Mutational analysis of a minibinder designed against Rhizobium CheD

The target is CheD from Rhizobium, a probable chemoreceptor glutamine deamidase. The binding site comprises its N-terminal strand, a strand near its C-terminus and a neighbouring strand that runs into a glycine-rich loop.

Target sequence: MTISWKTVPPSEAVEAVRRVVISQGEYYVTKDPSVMISTVLGSCVAACIRDPKAGVGGMNHFVLPTPMGQRAEAGDQSRYGCFLMERLIDQLVARGASPKRMEAKIFGGASSLTCRSTVGERNIEFATEFLTTRGITIVESFVGGALGCRLEYWPVSGKSMATIMNTAVEPPPAKSASGHRR

Starting binder, 71 residues: MTYEEFRQLARNAAKELGLEPLFNSFKNGPRVYVDENGEIVIEQTAMISMDEETIDEYGKLLAKRYEEALQ

Co-folded model of the target and the binder:
């Protein structure tokens, strides 16, 4: 006997008044409660940070550089990641935020089921370590999995909407290596 | 089958499709249950949801795994 299923749409729908789109390597900070920041995530991670008392928040969309060959060092990746995250924190503080009151959400960090990439996992690990080391509470964590998502974040209210999309892309076919191991 | 047993089955099905983020939060992830008519219900939240193609794949797989568990 075939089991049927049905879906119920989300109980809440929110439309942004002012939409700001960011891409990899970008960030945005605001005190305007009508602003919603949007981005699309695969293996990259979005760190959404706000101070609810100061009424300021922002988002940073980042990916750590992938080590290349034996000469790549974890210290270089950490320095790059710290630079990106510290810029977001600095801009929040410049607008009146206190690190002691900041809270965060993290999203993304997907990894392909067919390609054993560790990029997504390393991005999640870095973001988590950065925030916890600085005493910033991670209030929600929707990371991992194998599919990308569209993220919409209202920095002042802290509201977020993440839509998982069936946009996972298999690696391109191997060049000239058809029939042979890569 | 109890609600908790079905929810674990739903979590396992999500893992098969790489949808683990759906179940990272008990409060803010989907509610997934079997209603009094034996139909699977997938109630999404705004905080984390699936696009139309993704939820179709999830529903099909979950229904298949539920049928298997009943046998």
């Amino acid at each position: 006997m075939t089991i049927s299923w049905k879906t119920v749409p989300p109980s809440e729908a929110v439309e942004a008044v002012r939409r700001v789109v960011i891409s990899q390597g970008e960030y945005y900070v605001t005190k305007d409660p009508s602003v919603m920041i949007s981005t699309v995530l695969g293996s990259c991670v979005a760190a959404c940070i706000r101070d609810p008392k100061a009424g300021v928040g922002g988002m940073n969309h980042f990916v750590l550089p992938t080590p290349m060959g034996q000469r790549a060092e974890a210290g270089d990746q950490s320095r790059y990641g710290c630079f990106l995250m510290e810029r977001l924190i600095d801009q929040l503080v410049a607008r009146g935020a206190s690190p002691k009151r900041m809270e965060a959400k993290i999203f993304g960090g997907a990894s392909s089921l067919t390609c054993r990439s560790t990029v997504g996992e390393r991005n999640i690990e870095f973001a988590t370590e950065f925030l916890t080391t600085r005493g910033i509470t991670i209030v929600e964590s929707f990371v991992g999995g194998a599919l990308g998502c569209r993220l919409e974040y209202w920095p002042v209210s802290g509201k977020s909407m993440a839509t998982i999309m069936n946009t996972a892309v298999e690696p391109p076919p191997a060049k000239s290596a058809s029939g042979h191991r890569r | 089958m109890t609600y908790e047993e079905f929810r674990q089955l739903a979590r396992n099905a999500a893992k098969e499709l790489g949808l683990e983020p759906l179940f990272n939060s008990f409060k803010n992830g989907p509610r997934v249950y079997v209603d009094e008519n034996g139909e699977i219900v997938i109630e999404q939240t705004a905080m984390i949801s699936m696009d139309e193609e993704t939820i179709d794949e999830y529903g099909k797989l979950l229904a298949k795994r539920y049928e298997e568990a009943l046998q």

All structures and binding outcomes here are computer predictions, and none has been measured.

In the starting design, binder residues 40–44 pair backbone to backbone with target S4, K6 and V8, and residues 47–51 do the same with target A162 and I164. The binder's second helix covers target F142 and I164, while its third reaches I3, T7 and N166. Each candidate is made from the best design so far, the incumbent, and compared with it. Mutations always refer to the binder.

With I48V+D51S, predicted affinity falls sharply. In the incumbent, I48 of the third strand rests on target F142 and I164, and D51 in the following loop forms a backbone hydrogen bond with I164 and touches M165. Both replacements are smaller and may loosen this region, but the candidate has no reliable binding pose to show how.

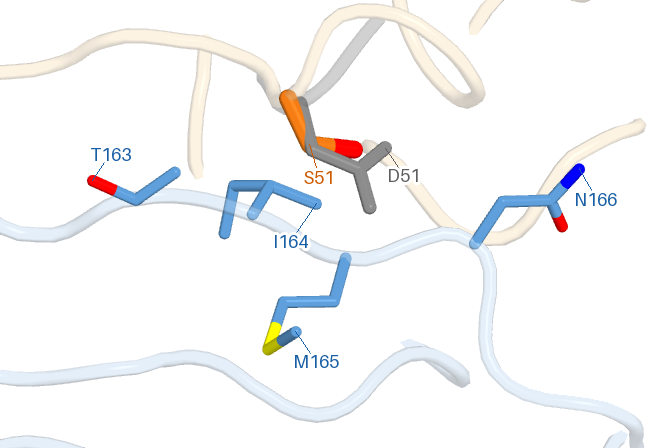
Binder D51S near target T163, I164, M165 and N166, with the old side chain gray, the new one orange and target residues blue. Only one of the repeated predictions is pictured each time, with dashes for its possible hydrogen bonds; the discussion ignores those that don't recur across predictions.

E20Q+N28A raises predicted affinity and becomes the incumbent. Position 20, in the second helix, only grazes target G145 as either glutamate or glutamine. Loop residue 28 exchanges a hydrogen bond to target E140 for nonpolar contact with F142. A methyl group plausibly suits this aromatic surface, although removing the charge at position 20 may also contribute.

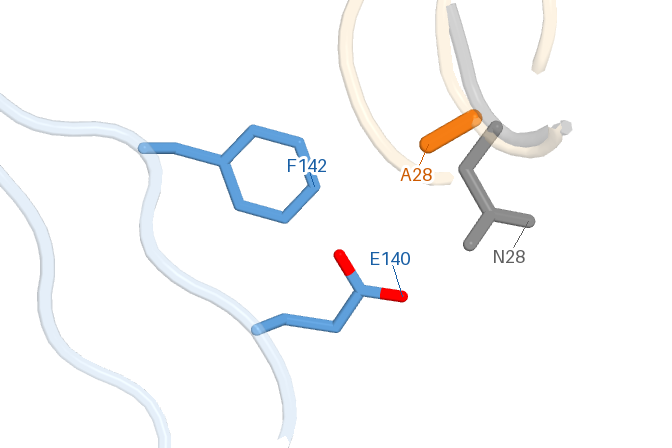
Binder N28A beside target E140 and F142.

G18N+N24M brings a large fall in predicted affinity. Loop residue G18 normally bonds through its backbone to target A146, and N24 in the second helix bonds to the backbone of target S141. Methionine cannot reproduce asparagine's hydrogen bonding, and a side chain at position 18 may crowd the loop. Neither explanation can be checked, because no dependable pose emerges.

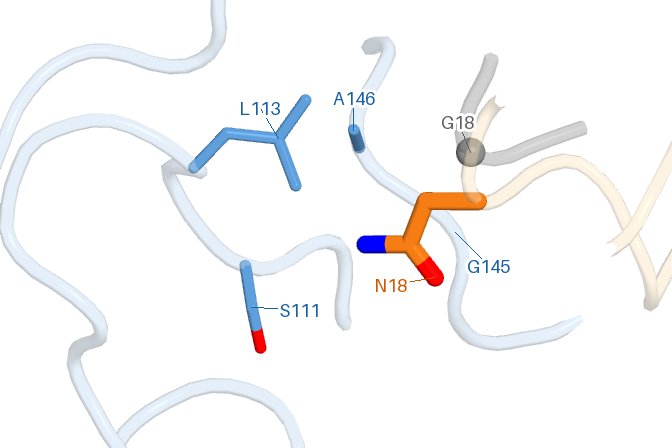
Binder G18N with target S111, L113, G145 and A146.

For T54Q+K64M, predicted affinity falls steeply. Both positions lie in the third helix, where T54 hydrogen-bonds to the backbone of target N166 and K64 has no persistent target contact. The candidate's placement is uncertain. Glutamine may be too long for position 54, though an effect of M64 on the helix cannot be excluded.

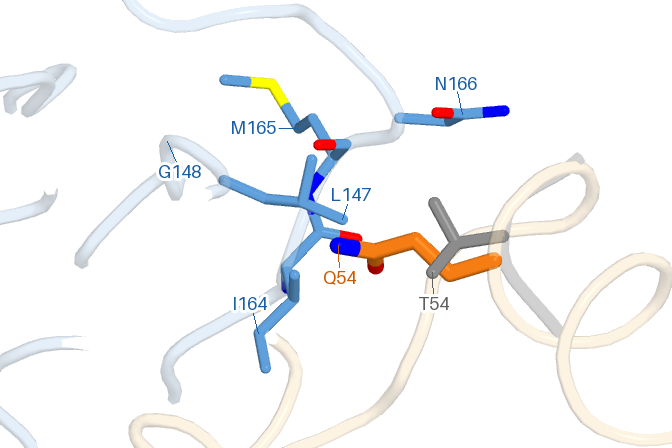
Binder T54Q, overlaid on the earlier pose, near target L147, I164, M165 and N166.

L17I+P21E lowers predicted affinity substantially. Residue 17, in the first helix, stays at the fringe of target L113 and L147. In the second helix, P21 lies against target F142, G144 and G145, whereas E21 leaves the glycines and contacts F142 and I164. Binder I48 also loses I164. Proline's compact ring probably fits this shallow surface better than a flexible, charged chain.

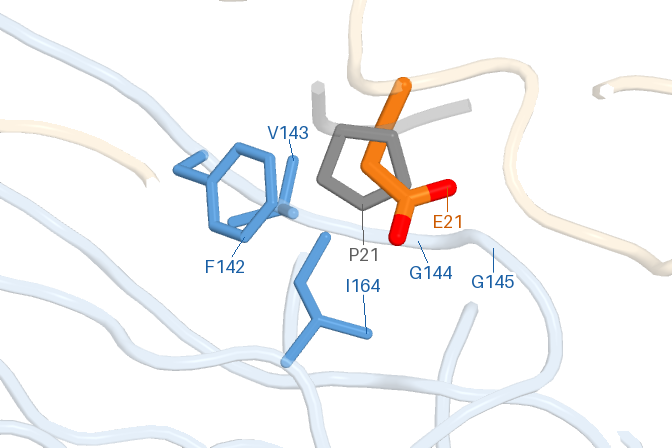
Binder P21E with target F142, G144, G145 and I164.

Predicted affinity for D35F+I40L falls far below the incumbent's. D35, in the first strand, only brushes target K6. I40, in the second, pairs with the backbone of target S4 and K6 and rests against I3 and W5. Leucine is less suited to strands than isoleucine, and F35 removes a negative charge near a lysine. Either could matter, and the pose is too uncertain to tell.

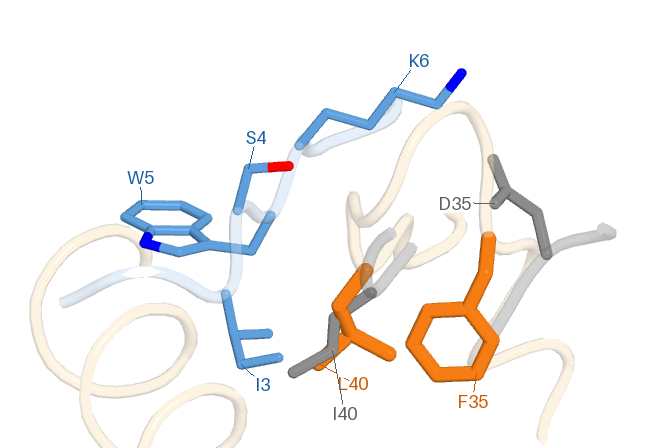
Binder I40L and D35F, overlaid on the earlier pose, beside target I3, S4, W5 and K6.

Combining P21E+I48V makes predicted affinity fall heavily. E21 contacts target I164 in place of F142 and the glycines, while the shorter V48 keeps F142 but no longer reaches I164. New contact between binder N24 and F142 does not compensate. Each mutation has now appeared in two weaker candidates, which suggests that the original side chains fit this patch better, though neither is tested alone.

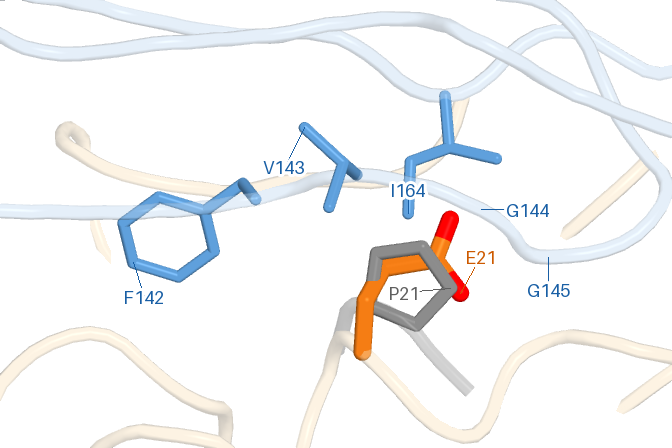
Binder P21E against target residues 142–145 and I164.

With T54V+I55V, predicted affinity rises, and both third-helix mutations are carried forward. V54 gives up threonine's hydrogen bond and nestles against target L147, I164, M165 and N166. V55 keeps the contact with target T7, which binder I42 now also touches, while binder E57 loses a hydrogen bond to N166. Valine has threonine's shape with a methyl in place of the hydroxyl, so a better match to these largely nonpolar surroundings is a likely explanation. The share due to V55 is unresolved.

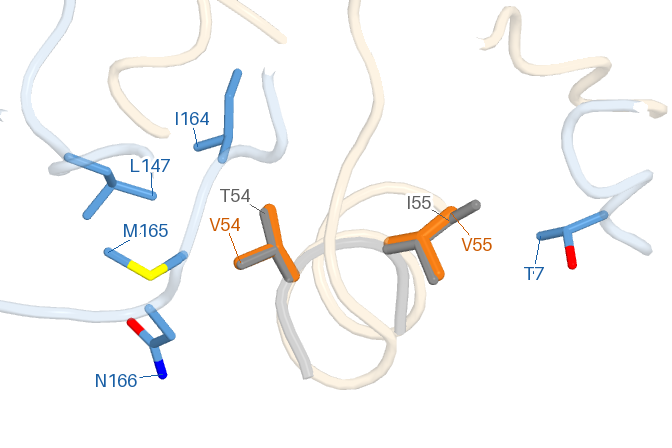
Binder T54V and I55V with target T7, L147, I164, M165 and N166.

I40Q+A46E causes a steep fall in predicted affinity. Glutamine puts a polar group where I40 meets target I3 and W5, and glutamate puts a negative charge where loop residue A46 touches target E12. Poorer hydrophobic contact and charge repulsion are both plausible, but the candidate cannot be placed with confidence.

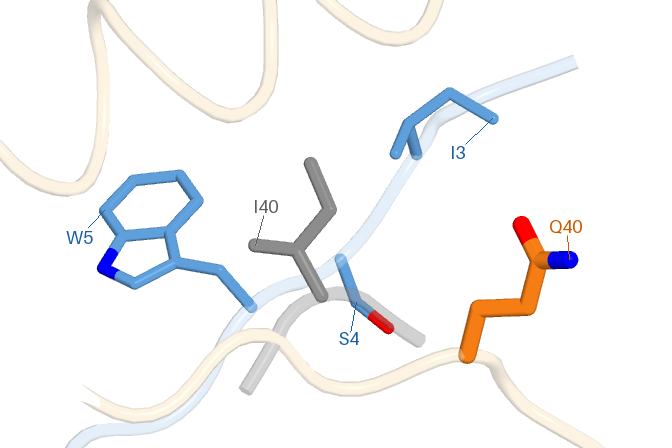
Binder I40Q, overlaid on the earlier pose, near target I3, S4 and W5.

For S49V+M50F, in the third strand, predicted affinity falls markedly. V49 retains the backbone bonds to target A162 and I164 and adds contact with M161. F50 presses on I164, which methionine only grazed. Elsewhere, binder I42 gains W5 and L19 moves from I164 to L147, but P21 loses F142 and G144. The added bulk may unseat the second helix.

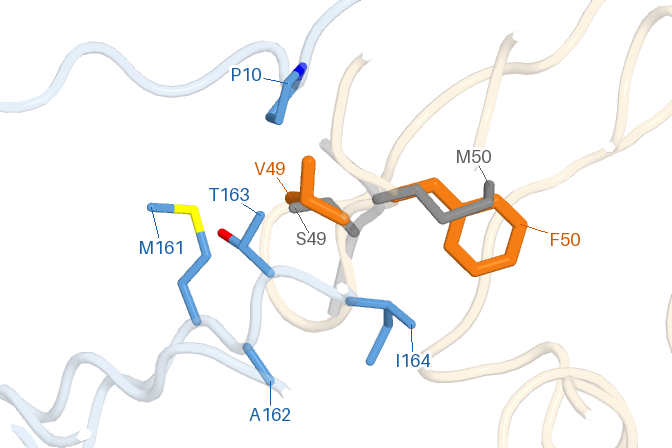
Binder S49V and M50F with target P10 and residues 161–164.

I40A+V55F sends predicted affinity sharply down. Alanine removes most of the side chain that covers target I3 and W5, and phenylalanine may overfill the space beside target T7. No credible pose results, as with the leucine and glutamine variants at position 40. This pattern suggests a need for isoleucine's size and branching, although each variant carries a second mutation.

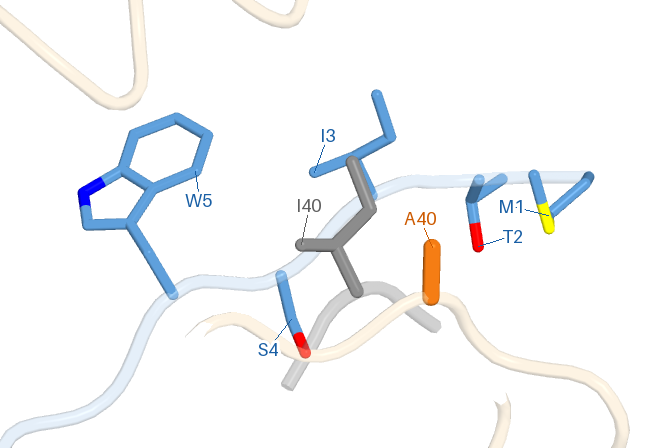
Binder I40A near target M1, T2, I3, S4 and W5.

With P21D+Q44F, predicted affinity falls considerably. D21 scarcely reaches target F142 and leaves the glycines. Loop residue 44 keeps its backbone bond to target V8 but switches contact from P10 to T7, which binder I42 loses. Binder Q20 and L22 now meet F142, and Q20 bonds to the backbone of L147, yet N24 loses S141 and A28 loses F142. Like glutamate, aspartate seems a poor substitute for proline here.

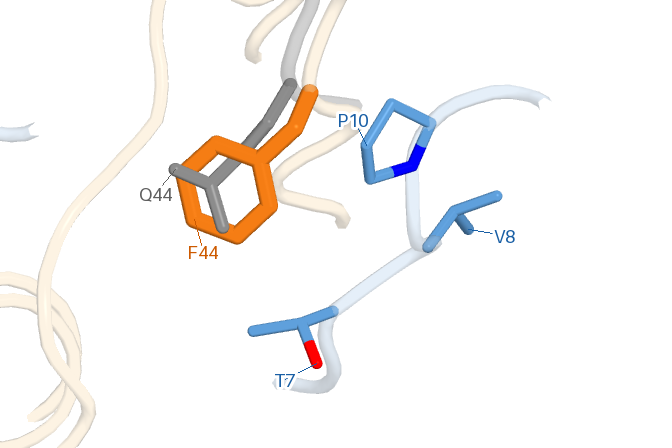
Binder Q44F beside target T7, V8 and P10.

The second-strand pair E39V+V41I produces a large fall in predicted affinity. E39 hydrogen-bonds to target S4 and lies along S4, W5 and K6, but valine retains only W5. I41 contacts K6 as valine did. Farther away, binder S49 gains a hydrogen bond to T163, while N24 loses S141, M47 loses F142 and I48 loses I164. Losing glutamate's reach and polarity may shift the whole binder.

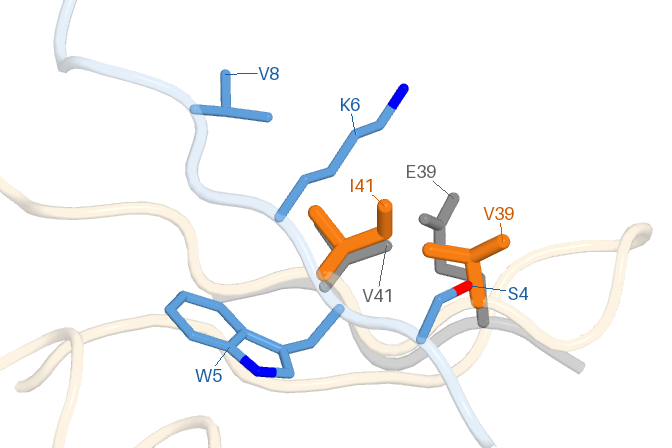
Binder E39V and V41I along target S4, W5, K6 and V8.

E53N+E67R, both in the third helix, leaves predicted affinity essentially unchanged, and the incumbent stays. N53 loses glutamate's hydrogen bond and contact with target N166, while R67 still rests on target I3. Unless the effects cancel, the bond from position 53 is dispensable and position 67 tolerates either charge.

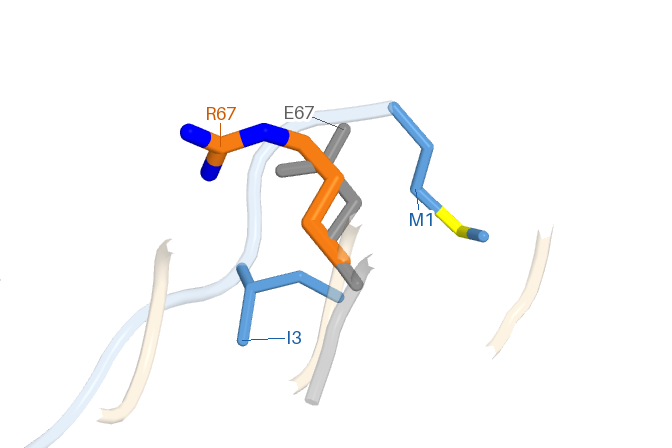
Binder E67R near target M1 and I3.

For V54H+E67K, predicted affinity falls a long way. H54 keeps target L147, M165 and N166 but loses I164. K67 stays on I3 and bonds to the backbone of target M1, and binder D35 gains a salt bridge to K6. However, N24 loses S141, A28 loses F142 and I48 loses I164. Since arginine appears tolerated at position 67, histidine is the likelier cause, perhaps being too large and polar, like glutamine before it.

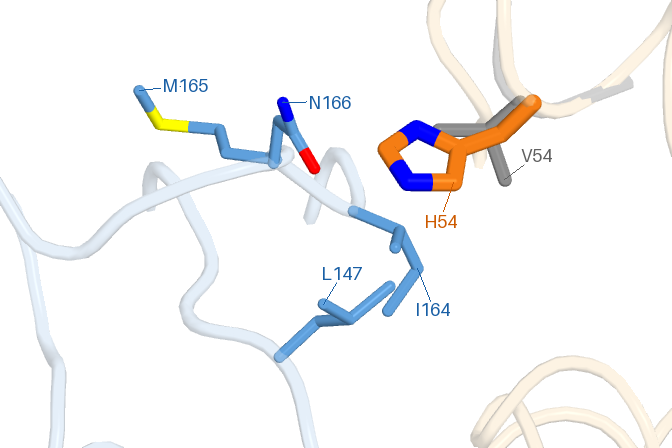
Binder V54H with target L147, I164, M165 and N166.

The best design overall carries E20Q+N28A+T54V+I55V. Its predicted affinity is far above that of the starting design, and its interface is modelled with confidence.

Final binder: MTYEEFRQLARNAAKELGLQPLFNSFKAGPRVYVDENGEIVIEQTAMISMDEEVVDEYGKLLAKRYEEALQ

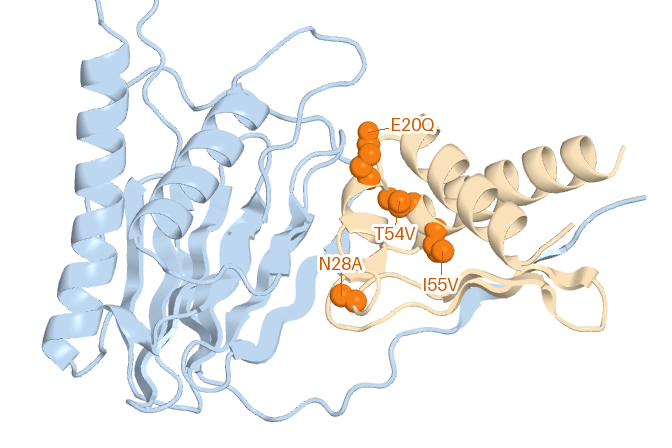
The final complex, with the target pale blue, the binder pale orange and side chains that differ from the start as orange spheres.

The predictions favor a binder that pairs its backbone with two target strands, at S4, K6 and V8 and at A162 and I164, and covers F142 and I164 with closely fitting nonpolar side chains. On the N-terminal strand, they favor isoleucine at binder position 40 against target I3 and W5, and glutamate at 39 beside S4. Around F142 and I164, they favor proline at 21, alanine at 28, isoleucine at 48 and valine at 54, with G18 and N24 bonding to the target backbone. Valine suffices at 55, and positions 53 and 67 appear more permissive.

Because mutations come in pairs, these preferences remain inferences. The predictions argue against acidic residues at 21, replacing I40, shortening I48, larger polar residues at 54 and added bulk at 49–50 or 55. They also suggest that new peripheral contacts do not make up for a loosened hold on target F142 and I164.